# Fitting a minibinder to a GmrSD N-terminal domain

The surface this binder covers is a largely hydrophobic stretch of strands, loops and helices on a bacterial GmrSD restriction endonuclease N-terminal domain-containing protein. The 78-residue minibinder starts with most of its contacts on its second helix. All structures and outcomes here are computed predictions, untested by experiment.

Target sequence: MKVHEFTGMLEKGRFLIPSFQREFVWDQGGIIKLWESLYRFYPIGSILCWETDIRLNIHRKVGGVIFKDLPNDVRERVYILDGQQRATALLLPLVGREWKTTGEKAFDYTLYFDATDESFFFAHELNRRKRNVPQGFLICLGGMVRDDRSMMNAASREPGFGQAISKSIAQLARIFSDYNLSLIRIKGYDIPAVREIFERINQEGKALTSMDIMIARTFRDYEYPVEEDLFK

Starting binder: GDAEYQARLQELQQQFQERRRDIREEFKRRVSRLDPNSPEYKEQLAEAKQFYRQNLLINLIIFAAYVQLARERHRRQQ

Each candidate adds mutations to the best design so far and is compared with it. Mutations come in groups, so explanations are inferences and no single change can take the credit or blame.

## Along the two helices

What do E26V, A64P and A65G do to the starting binder?

The candidate ranks far lower, with no reliable pose, and is dropped. In the second helix, binder A65 rests on target L48 and I186, while A64 grazes target I197. Proline breaks helical hydrogen bonding and glycine loosens the backbone, so together they may disrupt this helix. Binder E26 has no steady contact to lose.

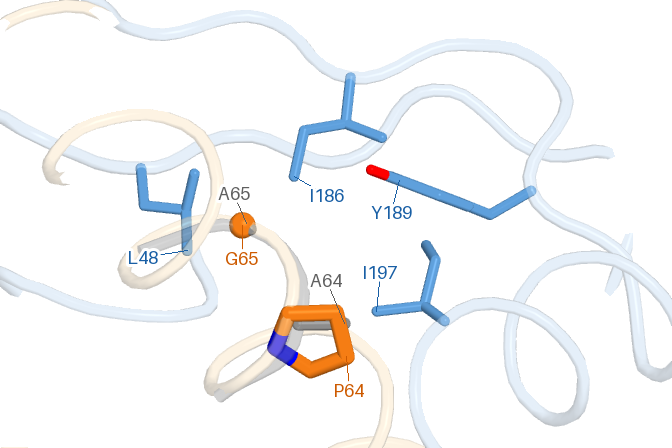
A65G and A64P, overlaid on the earlier pose near target L48, I186 and I197, with old side chains gray, new ones orange and target residues blue. Dashes in these pictures mark polar contacts in a single prediction; the text counts only contacts that most of the models share.

How does the binder fare with R20Y, Q54W and L56G?

Predicted affinity decreases sharply, so the starting design stays. Binder Q54 lies against target L56 and hydrogen-bonds to the backbone of target N57. Tryptophan gives this up for target F20, F198 and I201, and the pose shifts, parting binder A65 from target I186. The new tyrosine reaches target P225, but these aromatic contacts apparently do not compensate.

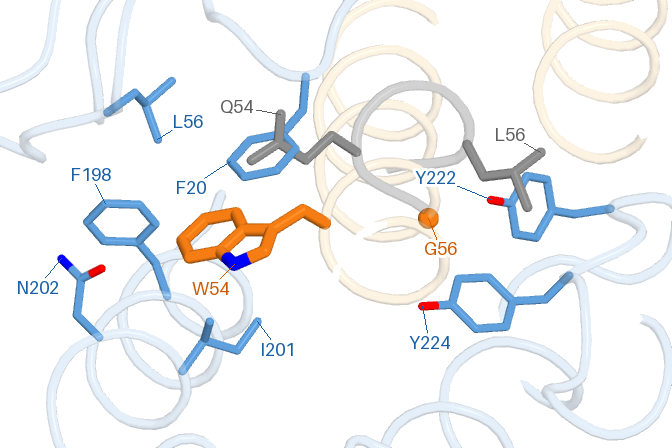
Q54W and L56G with target F20, L56, F198, I201 and Y222.

What follows from Q13R, R20H, E25S and F27Q?

This candidate ranks higher and becomes the best design so far. Binder R13 touches target L208 just as glutamine did, and the other mutated residues, also in the first helix, make no steady contact. The pose shifts and binder L57 gains target W50, which may help, but the mutated residues' own contacts do not explain the gain.

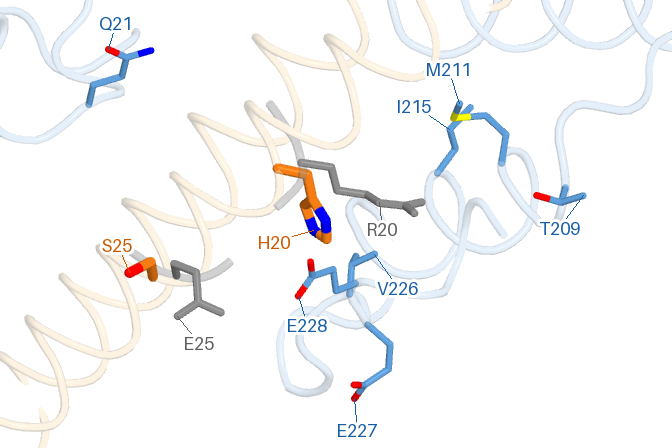
R20H and E25S with target Q21, M211, I215 and E227.

## The target's strands and neighboring loops

What is the effect of Q6L, F51Y and A65L?

The modelled interaction gets much weaker, no dependable pose emerges, and the mutations are discarded. Leucine may crowd the space that binder A65 fills beside target L48 and I186. Tyrosine also adds a polar hydroxyl where binder F51 meets target F20, while binder Q6 has no steady partner.

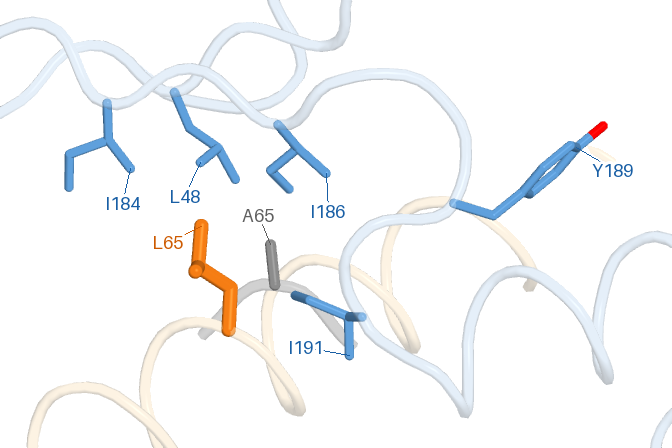
A65L with target L48, I184, I186 and Y189.

How do R13E, N55W, L60M and I61V change things?

Predicted affinity increases, and all four are carried forward. Binder E13 keeps target L208, adds M211 and hydrogen-bonds to S210. Where asparagine met target F20, the broad ring of binder W55 covers P18, S19 and F20, bonding to the S19 backbone. In the shifted pose, flexible binder M60 trades target I215 for T218 and Y222 while keeping F219, and binder V61 retains isoleucine's partners. Wider coverage plausibly helps.

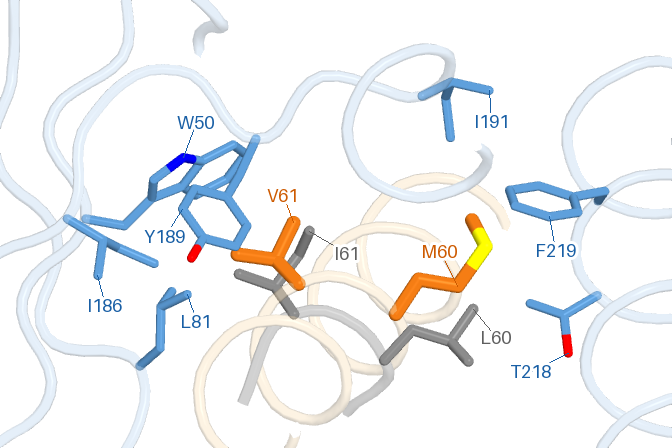
L60M and I61V with target W50, L81, Y189, T218 and F219.

Where do L9E, Q50Y and W55T leave the design?

It ranks far lower, and none is kept. Threonine only brushes target F20, losing tryptophan's loop coverage and backbone hydrogen bond. As the pose shifts, binder A64 leaves target Y189 and V194. Binder E9 gains target M211 and binder Y50 grazes target R55, seemingly a poor exchange.

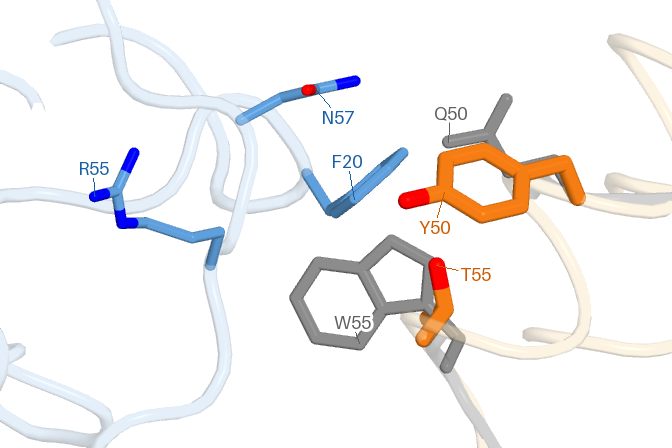
W55T and Q50Y near target F20, R55 and N57, with the old binder overlaid on the new pose.

## The target's helices and the edges of the site

What happens with E13D, Q27V, R53K and L57F?

The modelled interaction gets weaker, so the best design so far stands. Binder R53 lies along target Y222 and P225 and hydrogen-bonds to the Y222 backbone, whereas lysine merely skims target E227. That loss may outweigh binder D13's backbone bonds to target T209, S210 and M211, and binder F57's added contact with target F219. Binder position 27 stays marginal.

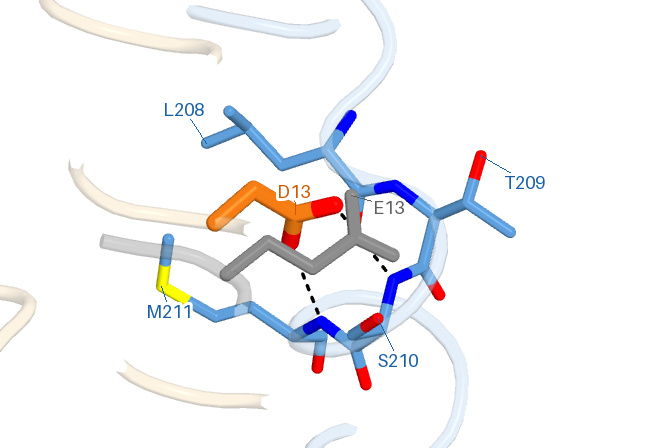
E13D with target L208, T209, S210 and M211.

How does a candidate with Q6W, F63I, V67L and Q68W compare?

It falls far down the ranking and is set aside. In a shifted pose, binder position 63 exchanges target M211 for F198, M214 and I215, and binder L67 adds target F198 to I201. Binder W6 settles on target K206, while binder W68 makes only glancing contact, as glutamine did. These contacts do not explain so large a drop.

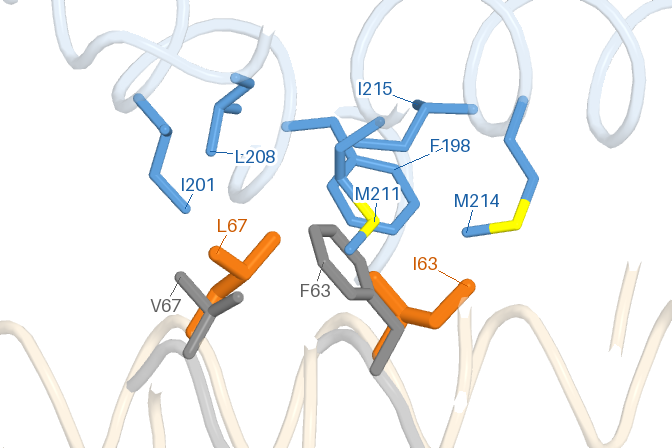
F63I and V67L with target F198, I201, M211, M214 and I215.

What comes of Q27F, R33E and F51L?

The modelled interaction gets stronger, making this the best design so far. The restored binder F27 lies on target L230, a hydrophobic match, where glutamine only skimmed F231. Binder L51 meets target N57 instead of grazing F20, and binder E33 has no steady partner. Elsewhere, binder R24 gains a salt bridge to target D221, which may contribute.

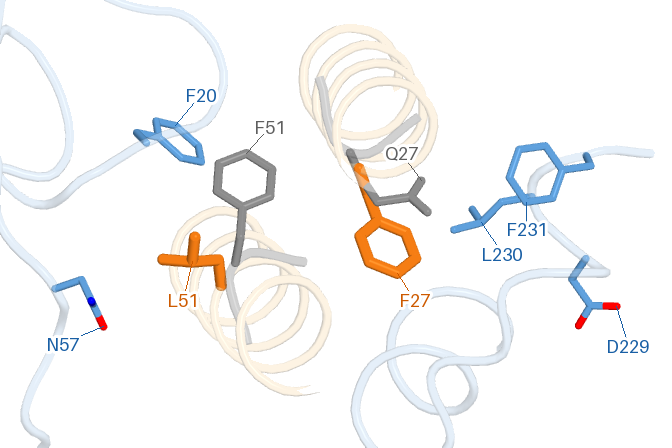
Q27F and F51L with target F20, N57, L230 and F231.

## The middle of the second helix and its flanks

How do D2P, I58V, Y66F and L69V affect the interface?

Predicted affinity decreases, and the candidate is dropped. Shortening binder I58 loses target P18 while keeping F20, L56 and L81. Binder F66 gains target I184 but lacks the hydroxyl that bonded to target D82. Either loss could matter. Binder V69 still reaches target I184, and position 2 stays clear of the target.

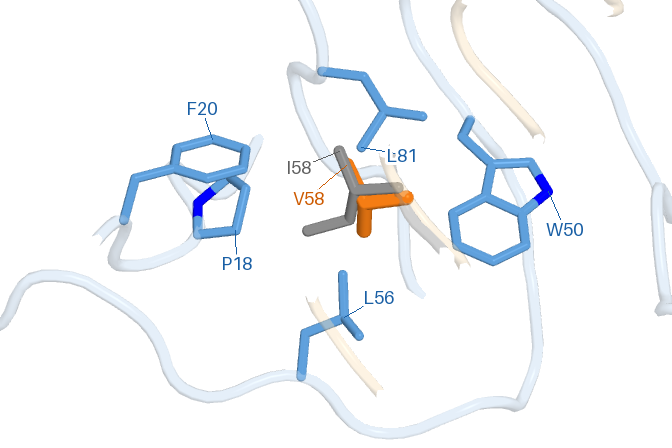
I58V with target P18, F20, L56 and L81.

What results from Q6I, R24E and I62M?

The ranking drops steeply, with no trustworthy pose, and nothing is carried forward. Reversing the charge of binder R24 would replace its salt bridge to target D221 with repulsion. The other mutations disturb binder Q6, against target K206, and binder I62, whose branched side chain sits on target L48 and L81.

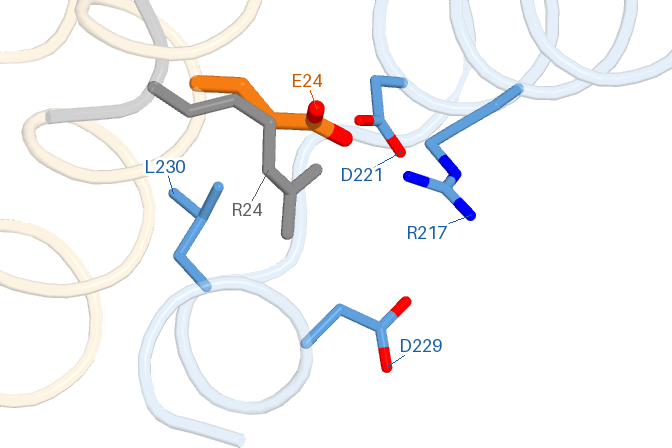
R24E overlaid on the earlier pose, with target R217, D221 and D229.

What do F27Y, W55Y, I58M and Y66W bring?

Predicted affinity falls a long way, so they are not kept. Binder M58 adds target W50, binder W66 keeps the bond to target D82, and binder Y55 still bonds to the target S19 backbone. However, binder Y27 leaves target L230, binder R24 loses its salt bridge, and binder Q54 loses a hydrogen bond to target N57. These losses may outweigh the extra packing.

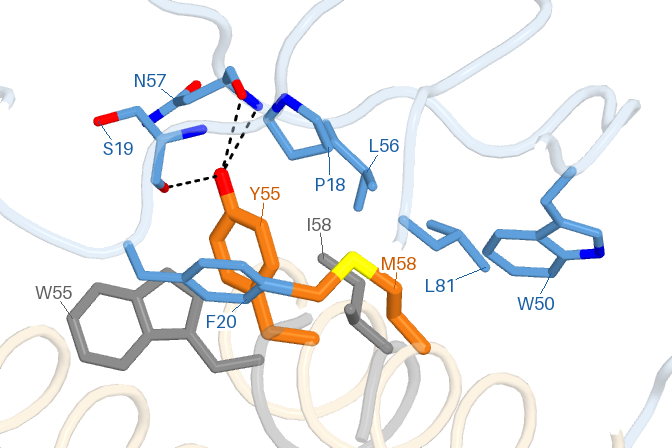
I58M and W55Y with target S19, F20, W50, N57 and L81.

How does the design respond to Q17M, H20Y, Q54E and I62R?

It ranks much lower, lacks a reliable pose and is discarded. Arginine puts a charge where binder I62 meets hydrophobic target L48 and L81. Glutamate cannot donate hydrogen bonds as binder Q54 can at target N57. Binder Q17 and H20 now both rest on target M214, with H20 also bonding to T218, so several contacts are at risk.

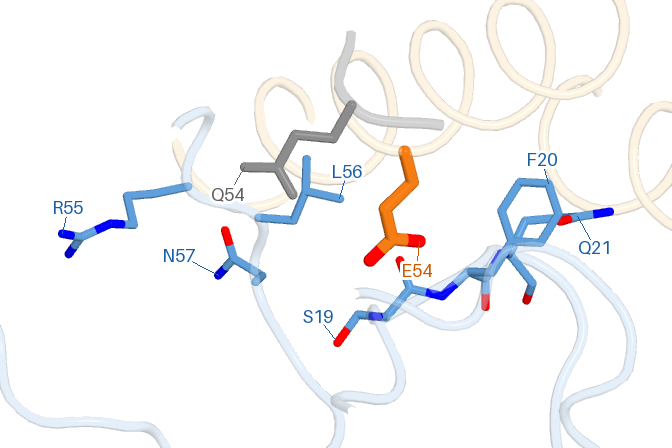
Q54E overlaid on the earlier pose, with target R55, L56 and N57.

What about D22N, F27D and A65R?

The modelled interaction weakens greatly, and the best design so far is unchanged. Binder R65 reaches the target R185 backbone, but in a different pose, perhaps because a long, charged side chain cannot fit alanine's hydrophobic niche. Binder D27 gives up target L230, and binder N22 loses a faint touch on target Q21.

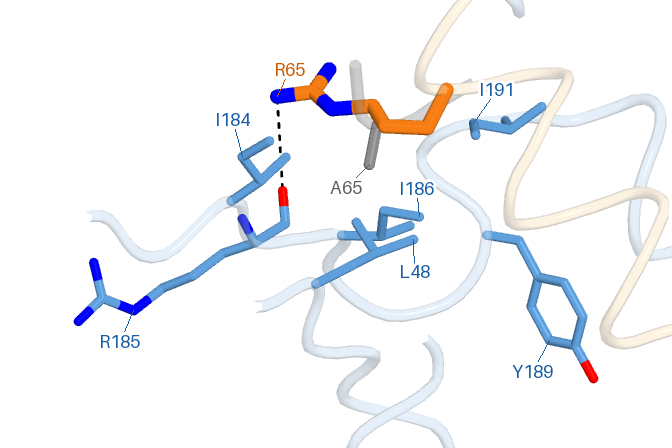
A65R with target L48, I184, R185, I186 and Y189.

## The target's C-terminal stretch and nearby contacts

What is the outcome of L9M, R24K and F63M?

Predicted affinity is far lower, and the candidate is set aside. The binder adopts a different pose in which neither methionine has a steady contact, although binder F63 had rested on target F198 and M211. Lysine keeps the charge of binder R24 but not its bonds to target D221 and the D229 backbone, suggesting that arginine's shape matters too.

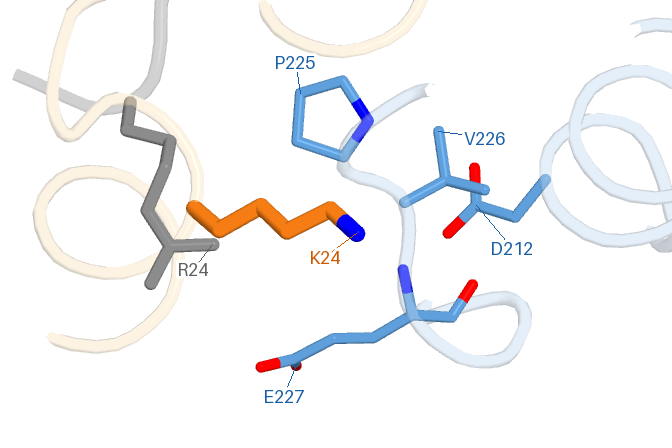
R24K near target D212, P225 and E227, with the old binder overlaid on the new pose.

How do Y52I, R53Y, W55L and L57V work out?

The candidate ranks far lower, with no credible pose, and is dropped. The replaced binder residues all make contacts: Y52 bonds to target D221, R53 to the Y222 backbone and W55 to the S19 backbone, while L57 sits among target W50, I54 and I191. Changing them together probably removes too much support.

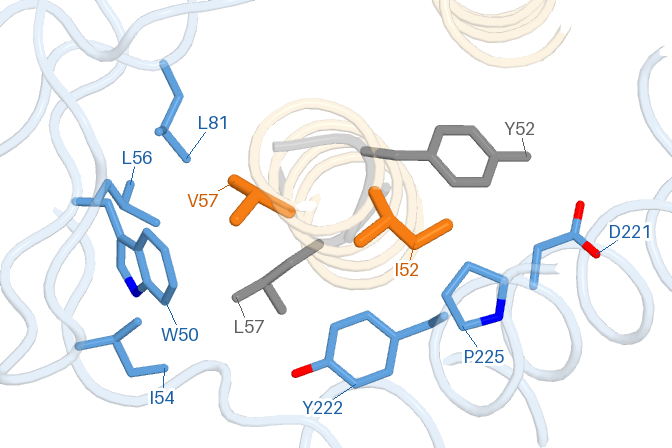
L57V and Y52I overlaid on the earlier pose, with target W50, I54, D221 and P225.

What changes with E13R, D22F, L45H and Q54L?

The modelled interaction becomes much weaker, so these are not retained. In a different pose, binder R13 moves from target S210 and M211 to E223, Y224 and P225. Binder L54 loses the bonds to target N57, binder H45 leaves target E227, and binder F22 meets target R22. Arginine at position 13 featured in an earlier improvement, so the lost N57 bonds may matter more.

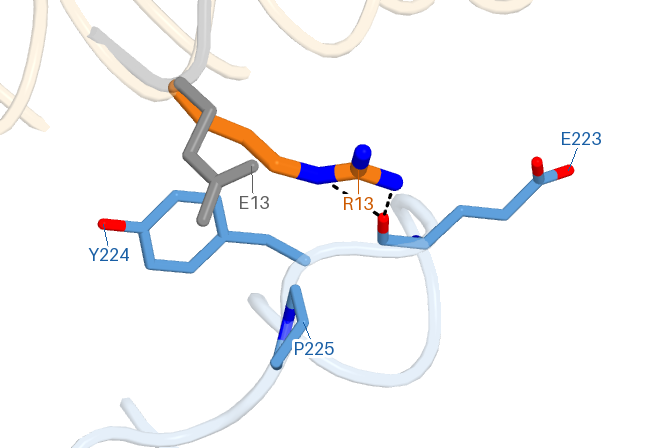
E13R near target E223, Y224 and P225, with the old binder overlaid on the new pose.

## The whole interface

The best design overall carries Q13E, R20H, E25S, R33E, F51L, N55W, L60M and I61V. It ranks far above the start, and its interface is predicted with confidence.

Final binder: GDAEYQARLQELEQQFQERHRDIRSEFKRRVSELDPNSPEYKEQLAEAKQLYRQWLLINMVIFAAYVQLARERHRRQQ

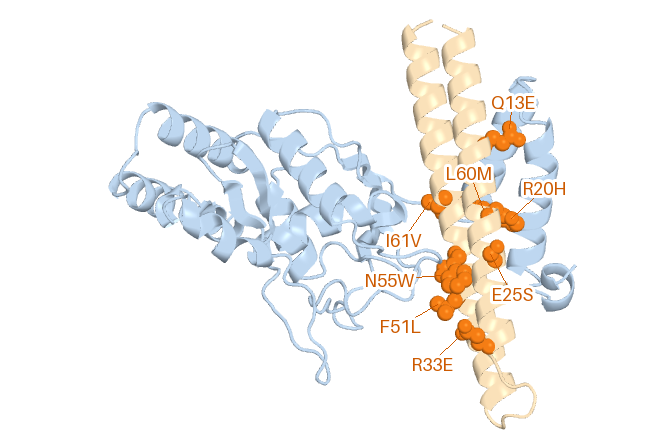
The final complex, with the target pale blue, the binder pale orange and side chains that differ from the start as orange spheres.

The predictions favor a closely fitted hydrophobic second helix. Binder L57, I58, V61 and I62 cover the patch around target L48, W50 and L81, with M60 on target F219, F63 on target F198, and small alanines at binder positions 64 and 65. Toward the edges, they favor binder W55 on the target loop around F20 and binder F27 on target L230.

Polar contacts surround this core: binder E13 to target S210, H20 to T218, R24 and Y52 to D221, R53 to the Y222 backbone, Q54 to N57, and Y66 to D82. Although no mutation is tested alone, the predictions argue against proline or glycine in the second helix, bulk at binder position 65, charge in the hydrophobic patch, and replacing R24, Q54 or W55, even with similar residues.